Case study of a nanobody against the FAD assembly factor SdhE

The surface considered here, on the bacterial FAD assembly factor SdhE, was almost entirely helical and mixed aliphatic side chains with charged ones. The binder was a nanobody of 126 residues. Every structure and binding outcome below came from computation, and none from measurement.

Target sequence: MDILRKKLLFRSSHRGTKEMDILLGTFFKDNYDLLNEKELLEFKLLLMITDKALSDWLIMGKNAPEIDNIEISKRLKEYVIKRALKN

Starting nanobody: QVQLQESGGGLVMTGGSLRLSCAVSGRTSSVLVSAWFRQAPGKEREFVSGMMWDGSLKYSADSVKDRFTISRDKTKNTVYLQMNSLKPEDTAVYYCAAITPGGSNPTPDNIFETYWGQGTQVTVSS

This is the structural model for those sequences.
């Protein structure tokens, strides 16, 4: 695992709320080898968004064009619904 | 805590339609995914259709994807399942489910909690 991917794994797992740590961390852990360089940069941008803004967007369904414009955010939503439905 | 109450089940002829409703109450701000499952006698409960609570993504089992549609009323916390072209194989108890992030000690294996309604019977006769 390269340095960028190691940093992103750590940052996605250590954000400050347990729910976001788990959702973002497992998403990246499950997909890190499948992401190209563009997608890694998009994930880095996603991690710069506060946990409150991400939670409002992901859980509360609030409109957030700045998040929707980051293409990897769609893959995050797909991951969440598929993982939730496997219960 | 999330509470769910299904309604709209009943007896219907093959080829008919029914619309199931699910009223969701309690800590609805925590809901990530709403879904419908069903359980026929002697079978395991199976996924039917689900959606992100914000409406951004819907997903249905292959066996129903052309006939059943999940939706949500944004002004109420109510989830619907429109069932068209019903077949005897669709006979089951249908359960509404709300899926939230896990509780106080989430792990990768239990990051979700599922809350269930009581179920509503759908019977499709020839």
């Amino acid at each position: 695992m390269d340095i960028l991917r190691k940093k992103l794994l750590f940052r996605s797992s250590h954000r400050g709320t347990k729910e976001m740590d788990i959702l973002l961390g497992t998403f990246f852990k499950d997909n890190y080898d499948l992401l190209n360089e563009k997608e890694l940069l998009e994930f880095k941008l996603l991690l710069m968004i506060t946990d409150k803004a991400l939670s409002d967007w992901l859980i509360m369904g609030k409109n957030a064009p700045e998040i929707d414009n980051i293409e990897i955010s769609k893959r995050l939503k797909e991951y969440v619904i598929k993982r939730a439905l496997k219960n | 805590q999330v509470q769910l109450q299904e309604s709209g089940g009943g007896l219907v002829m093959t080829g008919g339609s029914l619309r199931l409703s699910c009223a969701v109450s309690g800590r609805t701000s925590s809901v990530l995914v709403s879904a419908w499952f069903r359980q026929a006698p002697g079978k395991e409960r199976e996924f039917v259709s689900g959606m992100m609570w914000d409406g951004s993504l819907k997903y249905s089992a292959d066996s129903v994807k052309d006939r059943f549609t999940i939706s949500r009323d944004k002004t109420k916390n109510t989830v619907y399942l429109q069932m068209n072209s019903l077949k005897p194989e669709d006979t089951a108890v249908y359960y509404c489910a709300a899926i939230t992030p896990g509780g106080s000690n989430p792990t990768p294996d239990n990051i979700f909690e599922t809350y269930w309604g009581q179920g509503t019977q759908v019977t499709v006769s020839s």

The surface comprised the target's Lys18, Glu19, Ile22 and Leu23, the stretch from Leu58 to Gly61, and helical residues from Lys74 to Leu85. Numbering ran sequentially along each chain rather than by an antibody scheme. Each design altered the parent, meaning the best binder so far. The first parent had no reliably predicted pose.

Design 1. When Ser29Phe in CDR1 and Phe112Val in CDR3 were put into the binder, predicted affinity fell. One loop gained an aromatic ring and the other lost one, but with neither binder placed reliably, no contact could explain the decline.

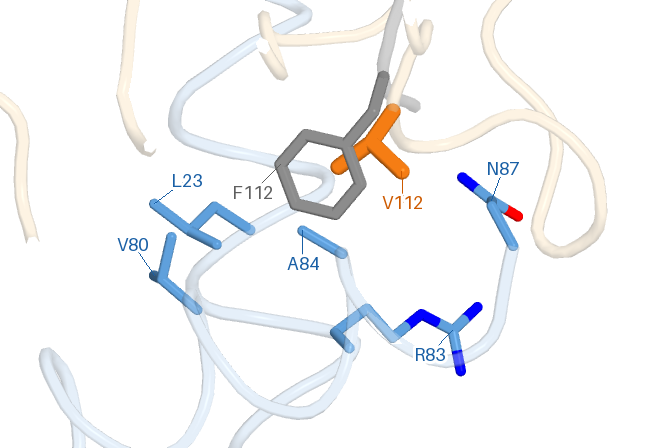
Phe112Val near the target's Leu23, Arg83 and Ala84, with the old side chain in gray, the new one in orange and target residues in blue. These views use one predicted model apiece and draw its polar contacts as dashes; the text counts only contacts that most of the models share.

Design 2. According to the model, Asn105Thr and Pro108Leu, both in CDR3, likely diminished binding. Replacing proline may have loosened the loop, although the pose remained too uncertain to tell.

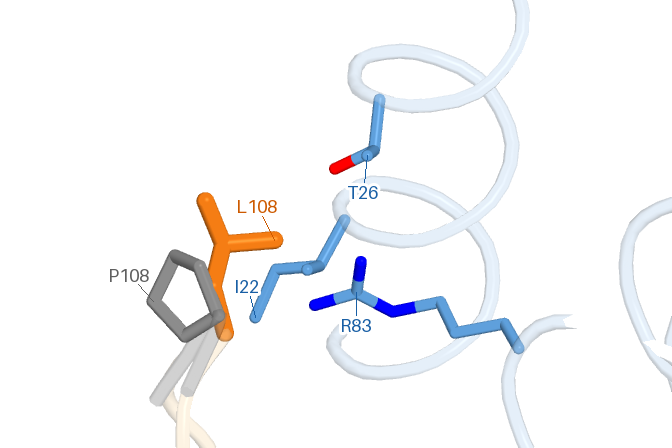
Pro108Leu with the target's Ile22, Thr26 and Arg83.

Design 3. With Ser29Gly and the CDR3 substitution Ile111Leu, predicted binding stayed about level. A pose did emerge, in which Gly29 grazed the target's Met60 and Leu111 lay against its Ile22, Leu23 and Arg83. These contacts brought no clear advantage, and the parent was kept.

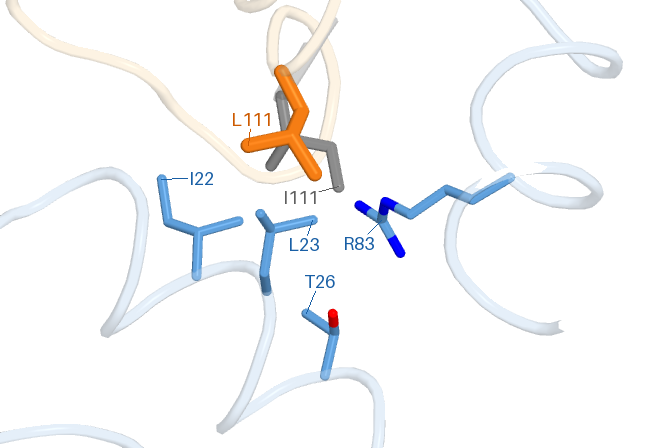
Ile111Leu with the target's Ile22, Leu23, Thr26 and Arg83.

Design 4. Compared with the parent, the binder carrying Thr114Ser in CDR3 showed a loss of predicted affinity. Serine kept the hydroxyl and gave up a methyl group, but there was no dependable pose in which to trace the effect.

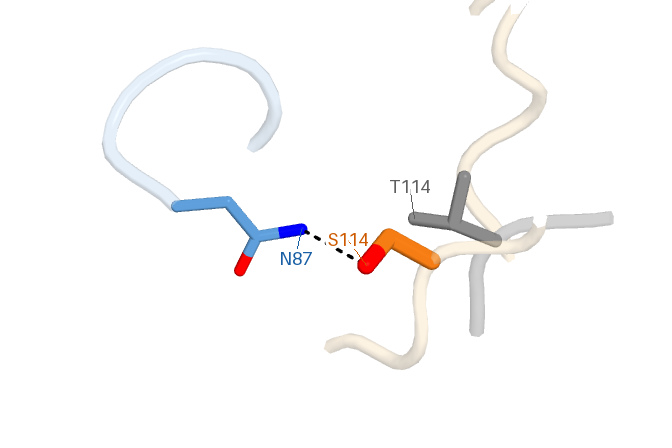
Thr114Ser with the target's Asn87.

Design 5. Pro101Leu in CDR3 left the modelled hold on the target far tighter. The previously unplaced binder now had a defined pose, with Leu101 against the target's Glu19 and Ile59. Leucine probably supplied hydrophobic reach that proline lacked, and may also have freed the backbone. This design became the parent.

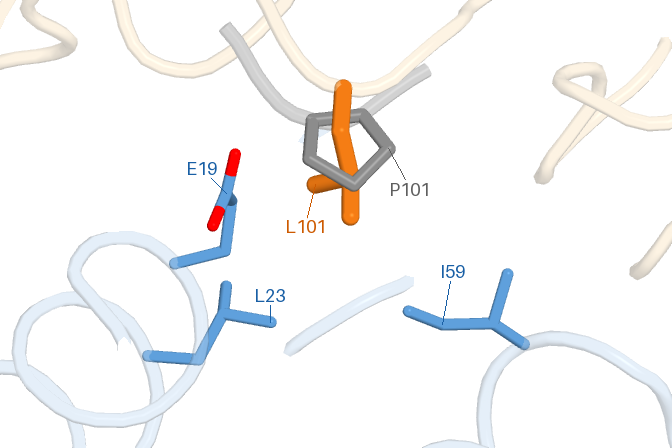
Pro101Leu with the target's Glu19, Leu23 and Ile59.

Design 6. When Val33Pro and Ala35Arg were introduced into CDR1, predicted affinity fell sharply. Val33 had rested on the target's Ile81, Ala84 and Leu85, and Ala35 had just reached Leu85. The variant had no reliable pose. Either a backbone distorted by proline or a bulky charge beside this nonpolar patch could have been responsible.

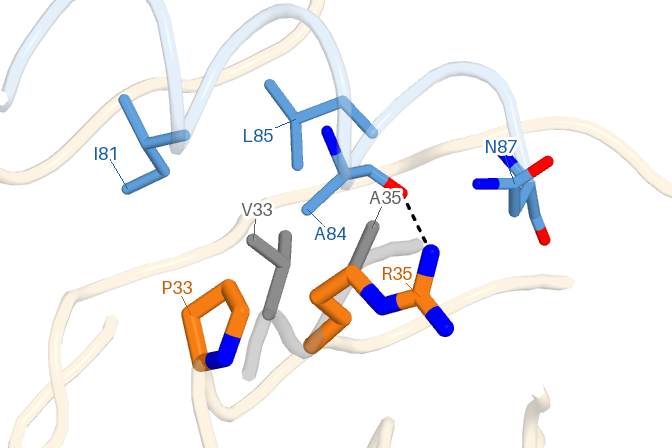
Val33Pro and Ala35Arg with the target's Ile81, Ala84 and Leu85.

Design 7. In the model, Ile111Leu and Glu113Ile in CDR3 had little apparent effect on binding. Leucine covered the target's Ile22 and Leu23 as isoleucine had, and position 113 still only brushed its Asn87. The binder's Leu101 lost contact with the target's Glu19 without evident net cost. The parent stayed.

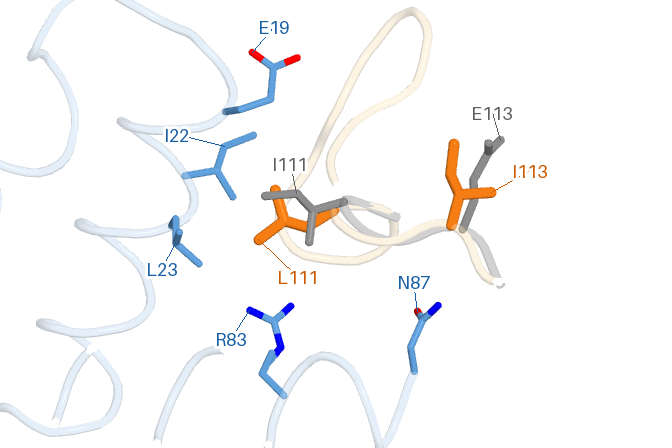
Ile111Leu and Glu113Ile with the target's Ile22, Leu23 and Asn87.

Design 8. With Thr107Ile and Pro108Asp in CDR3, predicted binding deteriorated greatly. Thr107 had skimmed the target's Ile22, while Pro108 had lain on Ile22 and Thr26 and made a backbone hydrogen bond to Arg83. Neither replacement kept a steady contact. The binder's Asp109 took up a backbone bond to Arg83, but its Pro106 left the target's Lys18 and Ile22, and its Leu101 left Ile59. The loop appeared to have lost its fit.

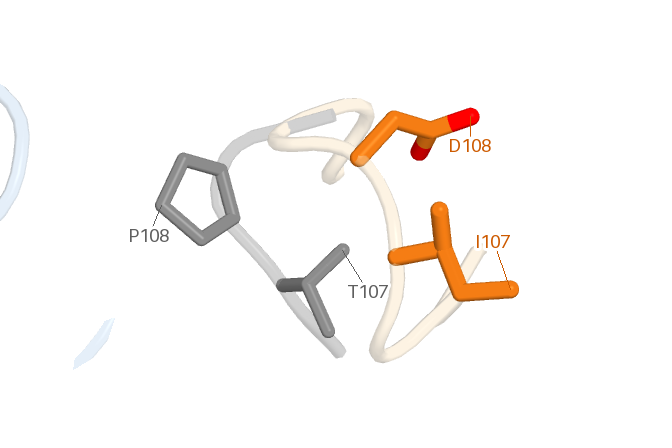
Pro108Asp and Thr107Ile, with the old binder laid onto the new pose and no target residue near enough to draw.

Design 9. Against the parent, the binder carrying Phe112Ile showed a large loss of predicted affinity. Phe112 had covered the target's Arg83, Ala84 and Asn87, with a backbone hydrogen bond to the last. With isoleucine the pose became uncertain, suggesting that this parent relied on the broad ring to seat CDR3.

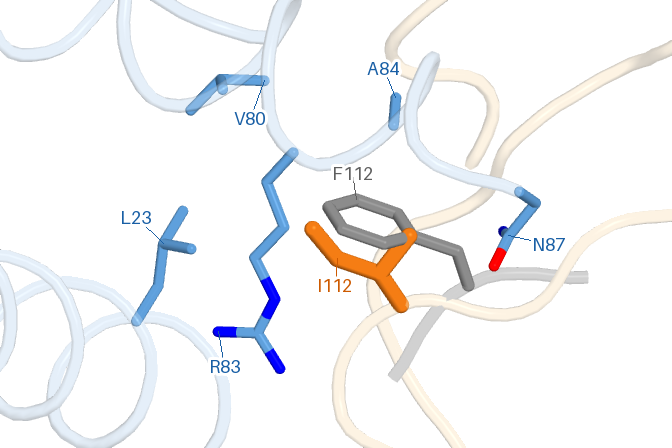
Phe112Ile with the target's Arg83, Ala84 and Asn87.

Design 10. Met52Ile and Asp54Gly in CDR2 left the modelled hold far looser. Met52 had touched the target's Lys77 and Ile81, whereas the shorter isoleucine reached only Lys77. Asp54 had contacted the target's Gly61 and formed a salt bridge with Lys77; glycine instead made a hydrogen bond between its own backbone and that of Ile59. The binder's Leu101 also lost Ile59. The cost could not be divided between the substitutions.

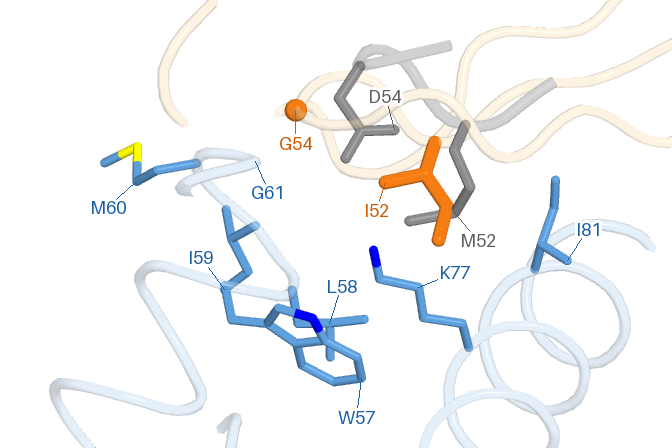
Asp54Gly and Met52Ile with the target's Ile59, Gly61, Lys77 and Ile81.

Design 11. When Phe112Val and Glu113Arg were put in, predicted affinity dropped steeply, and the binder could no longer be placed reliably. The pair removed the ring from the target's Arg83, Ala84 and Asn87, and reversed a charge that had only just reached Asn87.

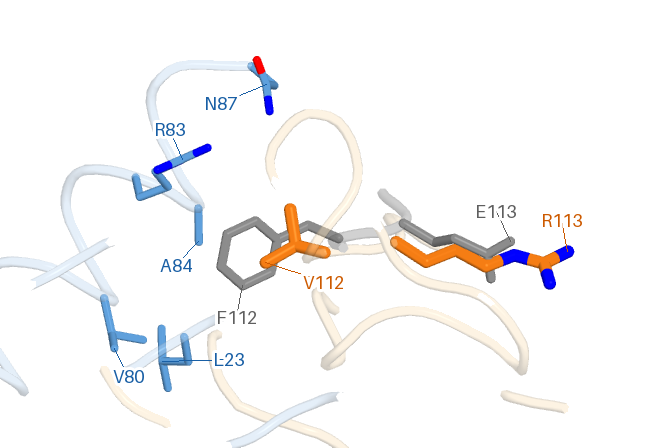
Phe112Val and Glu113Arg with the target's Arg83, Ala84 and Asn87.

Design 12. According to the model, Leu101Trp likely diminished binding. Tryptophan kept leucine's contacts with the target's Glu19 and Ile59 and added Met20 and Leu23, but the binder's Pro108 lost the target's Thr26. The larger side chain may have displaced the loop, so that more local contact meant a poorer overall fit.

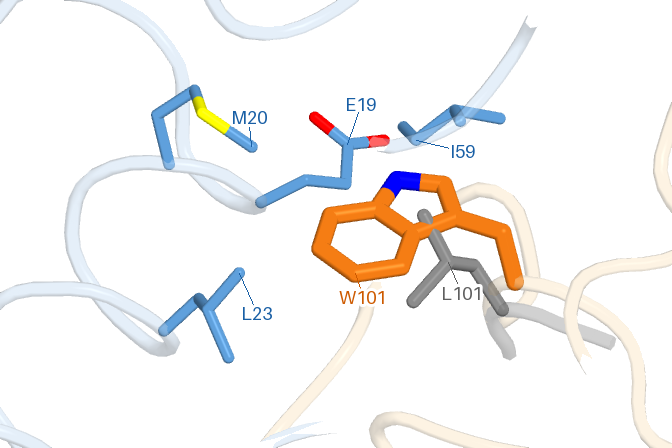
Leu101Trp with the target's Glu19, Met20, Leu23 and Ile59.

Design 13. With Thr107Ile and Thr114Pro, predicted binding deteriorated markedly. Thr107's light touch on the target's Ile22 and Thr114's hydrogen bond to its Asn87 vanished, with neither replacement in steady contact. The binder's Ile99 also left the target's Leu85. As in design 8, the binder's Pro106 left Lys18 and Ile22 while its Asp109 gained a backbone bond to Arg83. This repetition cast suspicion on Thr107Ile, which had not been tested alone.

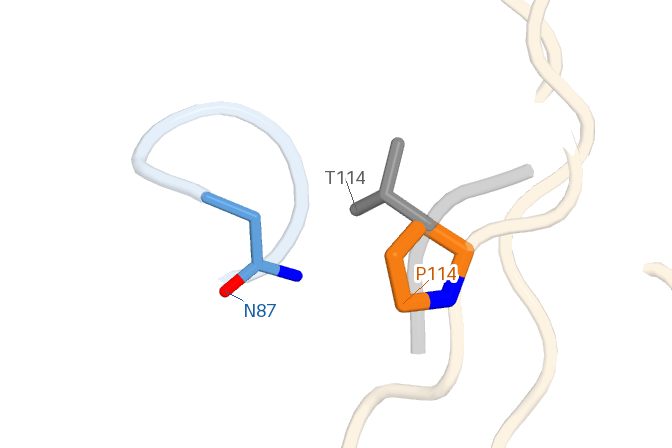
Thr114Pro with the target's Asn87.

Design 14. Compared with the parent, the binder carrying only Phe112Val showed a large loss of predicted affinity. The ring's contacts with the target's Arg83, Ala84 and Asn87 gave way to an uncertain pose. Valine, like isoleucine, seemed too small for this arrangement, and was sufficient to account for the result of design 11.

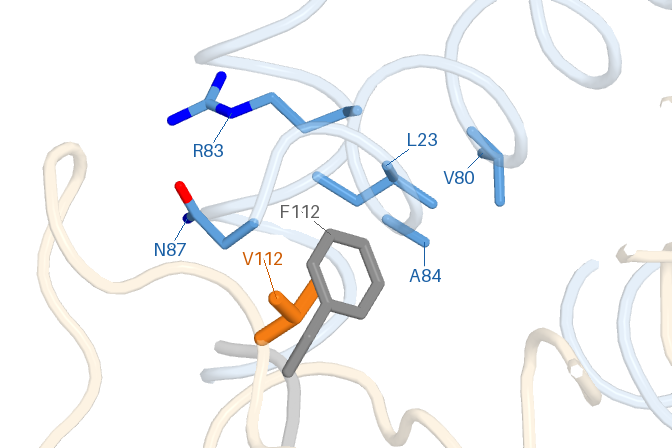
Phe112Val with the target's Arg83, Ala84 and Asn87.

Design 15. Met52Phe and Asp54Ala left the modelled hold tighter. Phe52 retained methionine's contacts with the target's Lys77 and Ile81 and extended them to Leu58 and Val80. Ala54 gave up the salt bridge to Lys77 and lightly touched the target's Ile59, Met60 and Gly61. Wider nonpolar coverage plausibly outweighed the ion pair, which was evidently dispensable in this combination. Both substitutions passed into the new parent.

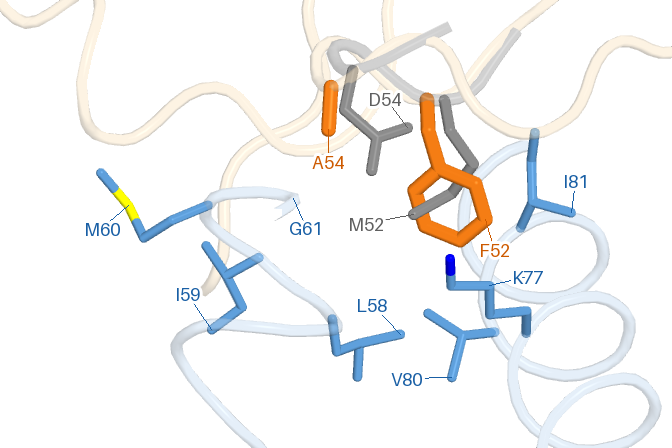
Met52Phe and Asp54Ala with the target's Leu58, Ile59, Met60, Lys77, Val80 and Ile81.

Design 16. When Pro106Ala and Phe112Ile were introduced into CDR3, predicted affinity fell heavily and no reliable pose remained. Pro106 had lain on the target's Lys18, Glu19 and Ile22, and Phe112 on its Leu23, Arg83, Ala84 and Asn87. Shrinking both probably weakened two supports of the loop at once.

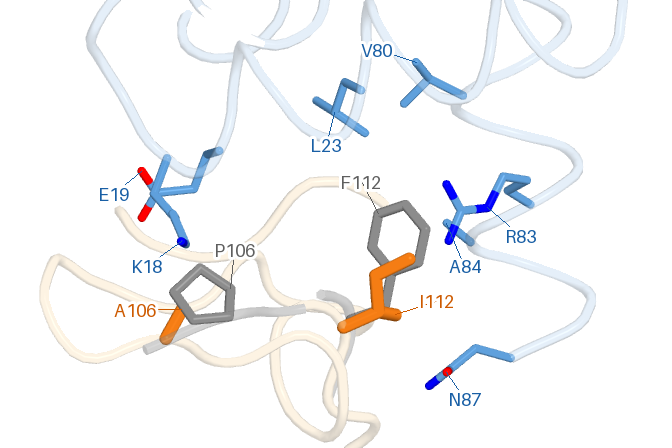
Phe112Ile and Pro106Ala, with the variant laid onto the earlier design's pose, beside the target's Lys18, Glu19, Leu23, Arg83 and Ala84.

Design 17. In the model, Leu57Phe in CDR2 together with Phe112Ile likely enhanced binding. Leu57 had contacted only the target's Glu78, whereas Phe57 spanned Lys74, Lys77, Glu78 and Ile81, where long side chains offered carbon surface to a ring. The pose shifted. Ile112 kept the target's Leu23 and Arg83 and gained Ile22, giving up Ala84 and Asn87 along with the backbone bond.

In the new pose, the binder's Val33 traded the target's Ala84 and Leu85 for Val80, its Phe37 gained Lys82 and Ala84, and its Phe47 left Leu85. Since Phe112Ile had been costly in designs 9 and 16, Phe57 may have favored a pose that suited isoleucine, though it was not tested alone. This design became the parent.

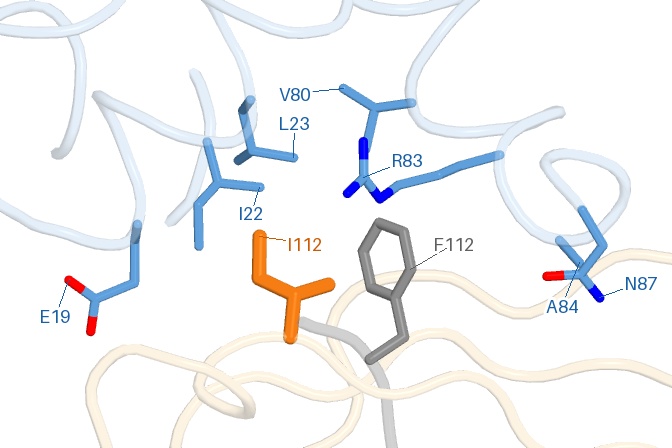
Phe112Ile with the target's Ile22, Leu23, Arg83, Ala84 and Asn87.

Design 18. With Ile111Val and Thr114Ser, predicted binding deteriorated greatly. Ile111 had covered the target's Lys18, Glu19 and Ile22, but valine reached only Ile22; serine kept threonine's contact with Ala84. The binder's Pro106 moved onto the three residues that Ile111 had covered, while its Val33, Ile99 and Ile112 lost the target's Val80, Arg83 and Ile22, respectively. Removing two methyl groups apparently unsettled the packing well beyond either site.

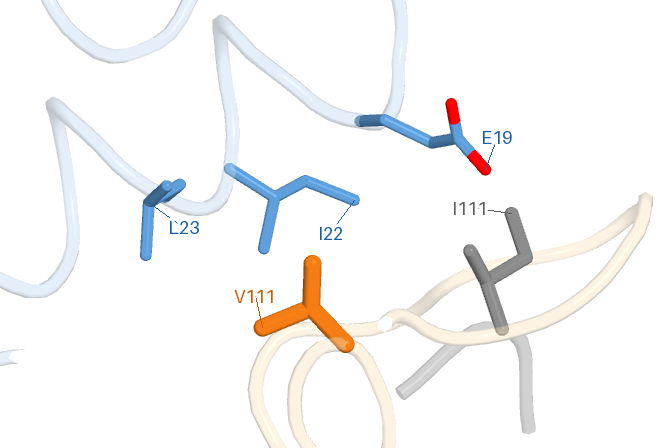
Ile111Val, with the old binder laid onto the new pose, beside the target's Glu19, Ile22 and Leu23.

The best binder was design 17, which carried Met52Phe, Asp54Ala, Leu57Phe, Pro101Leu and Phe112Ile. Its interface was modelled with confidence, and its predicted binding far exceeded that of the starting nanobody.

Final nanobody: QVQLQESGGGLVMTGGSLRLSCAVSGRTSSVLVSAWFRQAPGKEREFVSGMFWAGSFKYSADSVKDRFTISRDKTKNTVYLQMNSLKPEDTAVYYCAAITLGGSNPTPDNIIETYWGQGTQVTVSS

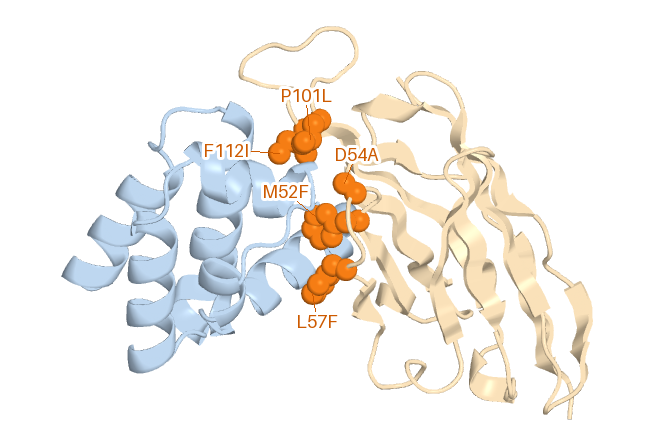
The whole final complex, with the target in pale blue, the binder in pale orange and side chains that differ from the start as orange spheres.

The predictions favored a largely nonpolar binder face, even over charged target residues. In CDR3 they favored a medium-sized aliphatic side chain at 101, against the target's Glu19 and Ile59, and isoleucine at 111, over its Lys18 to Ile22 patch. Position 112 needed phenylalanine in the earlier pose, and isoleucine served only alongside Phe57. In CDR2 they favored aromatic rings at 52 and 57, along the target's Lys74 to Ile81, with alanine at 54 beside its Met60. The binder's Val33, Ile99 and framework residues Phe37, Phe47 and Trp116 covered the target's Val80 to Leu85.

The predictions disfavored proline or tryptophan at binder position 101, and smaller side chains at 112 without a compensating change. They also disfavored pairs of substitutions that put proline and arginine into CDR1, shortened both 52 and 54, altered positions 106 to 108, or trimmed 111 and 114 together.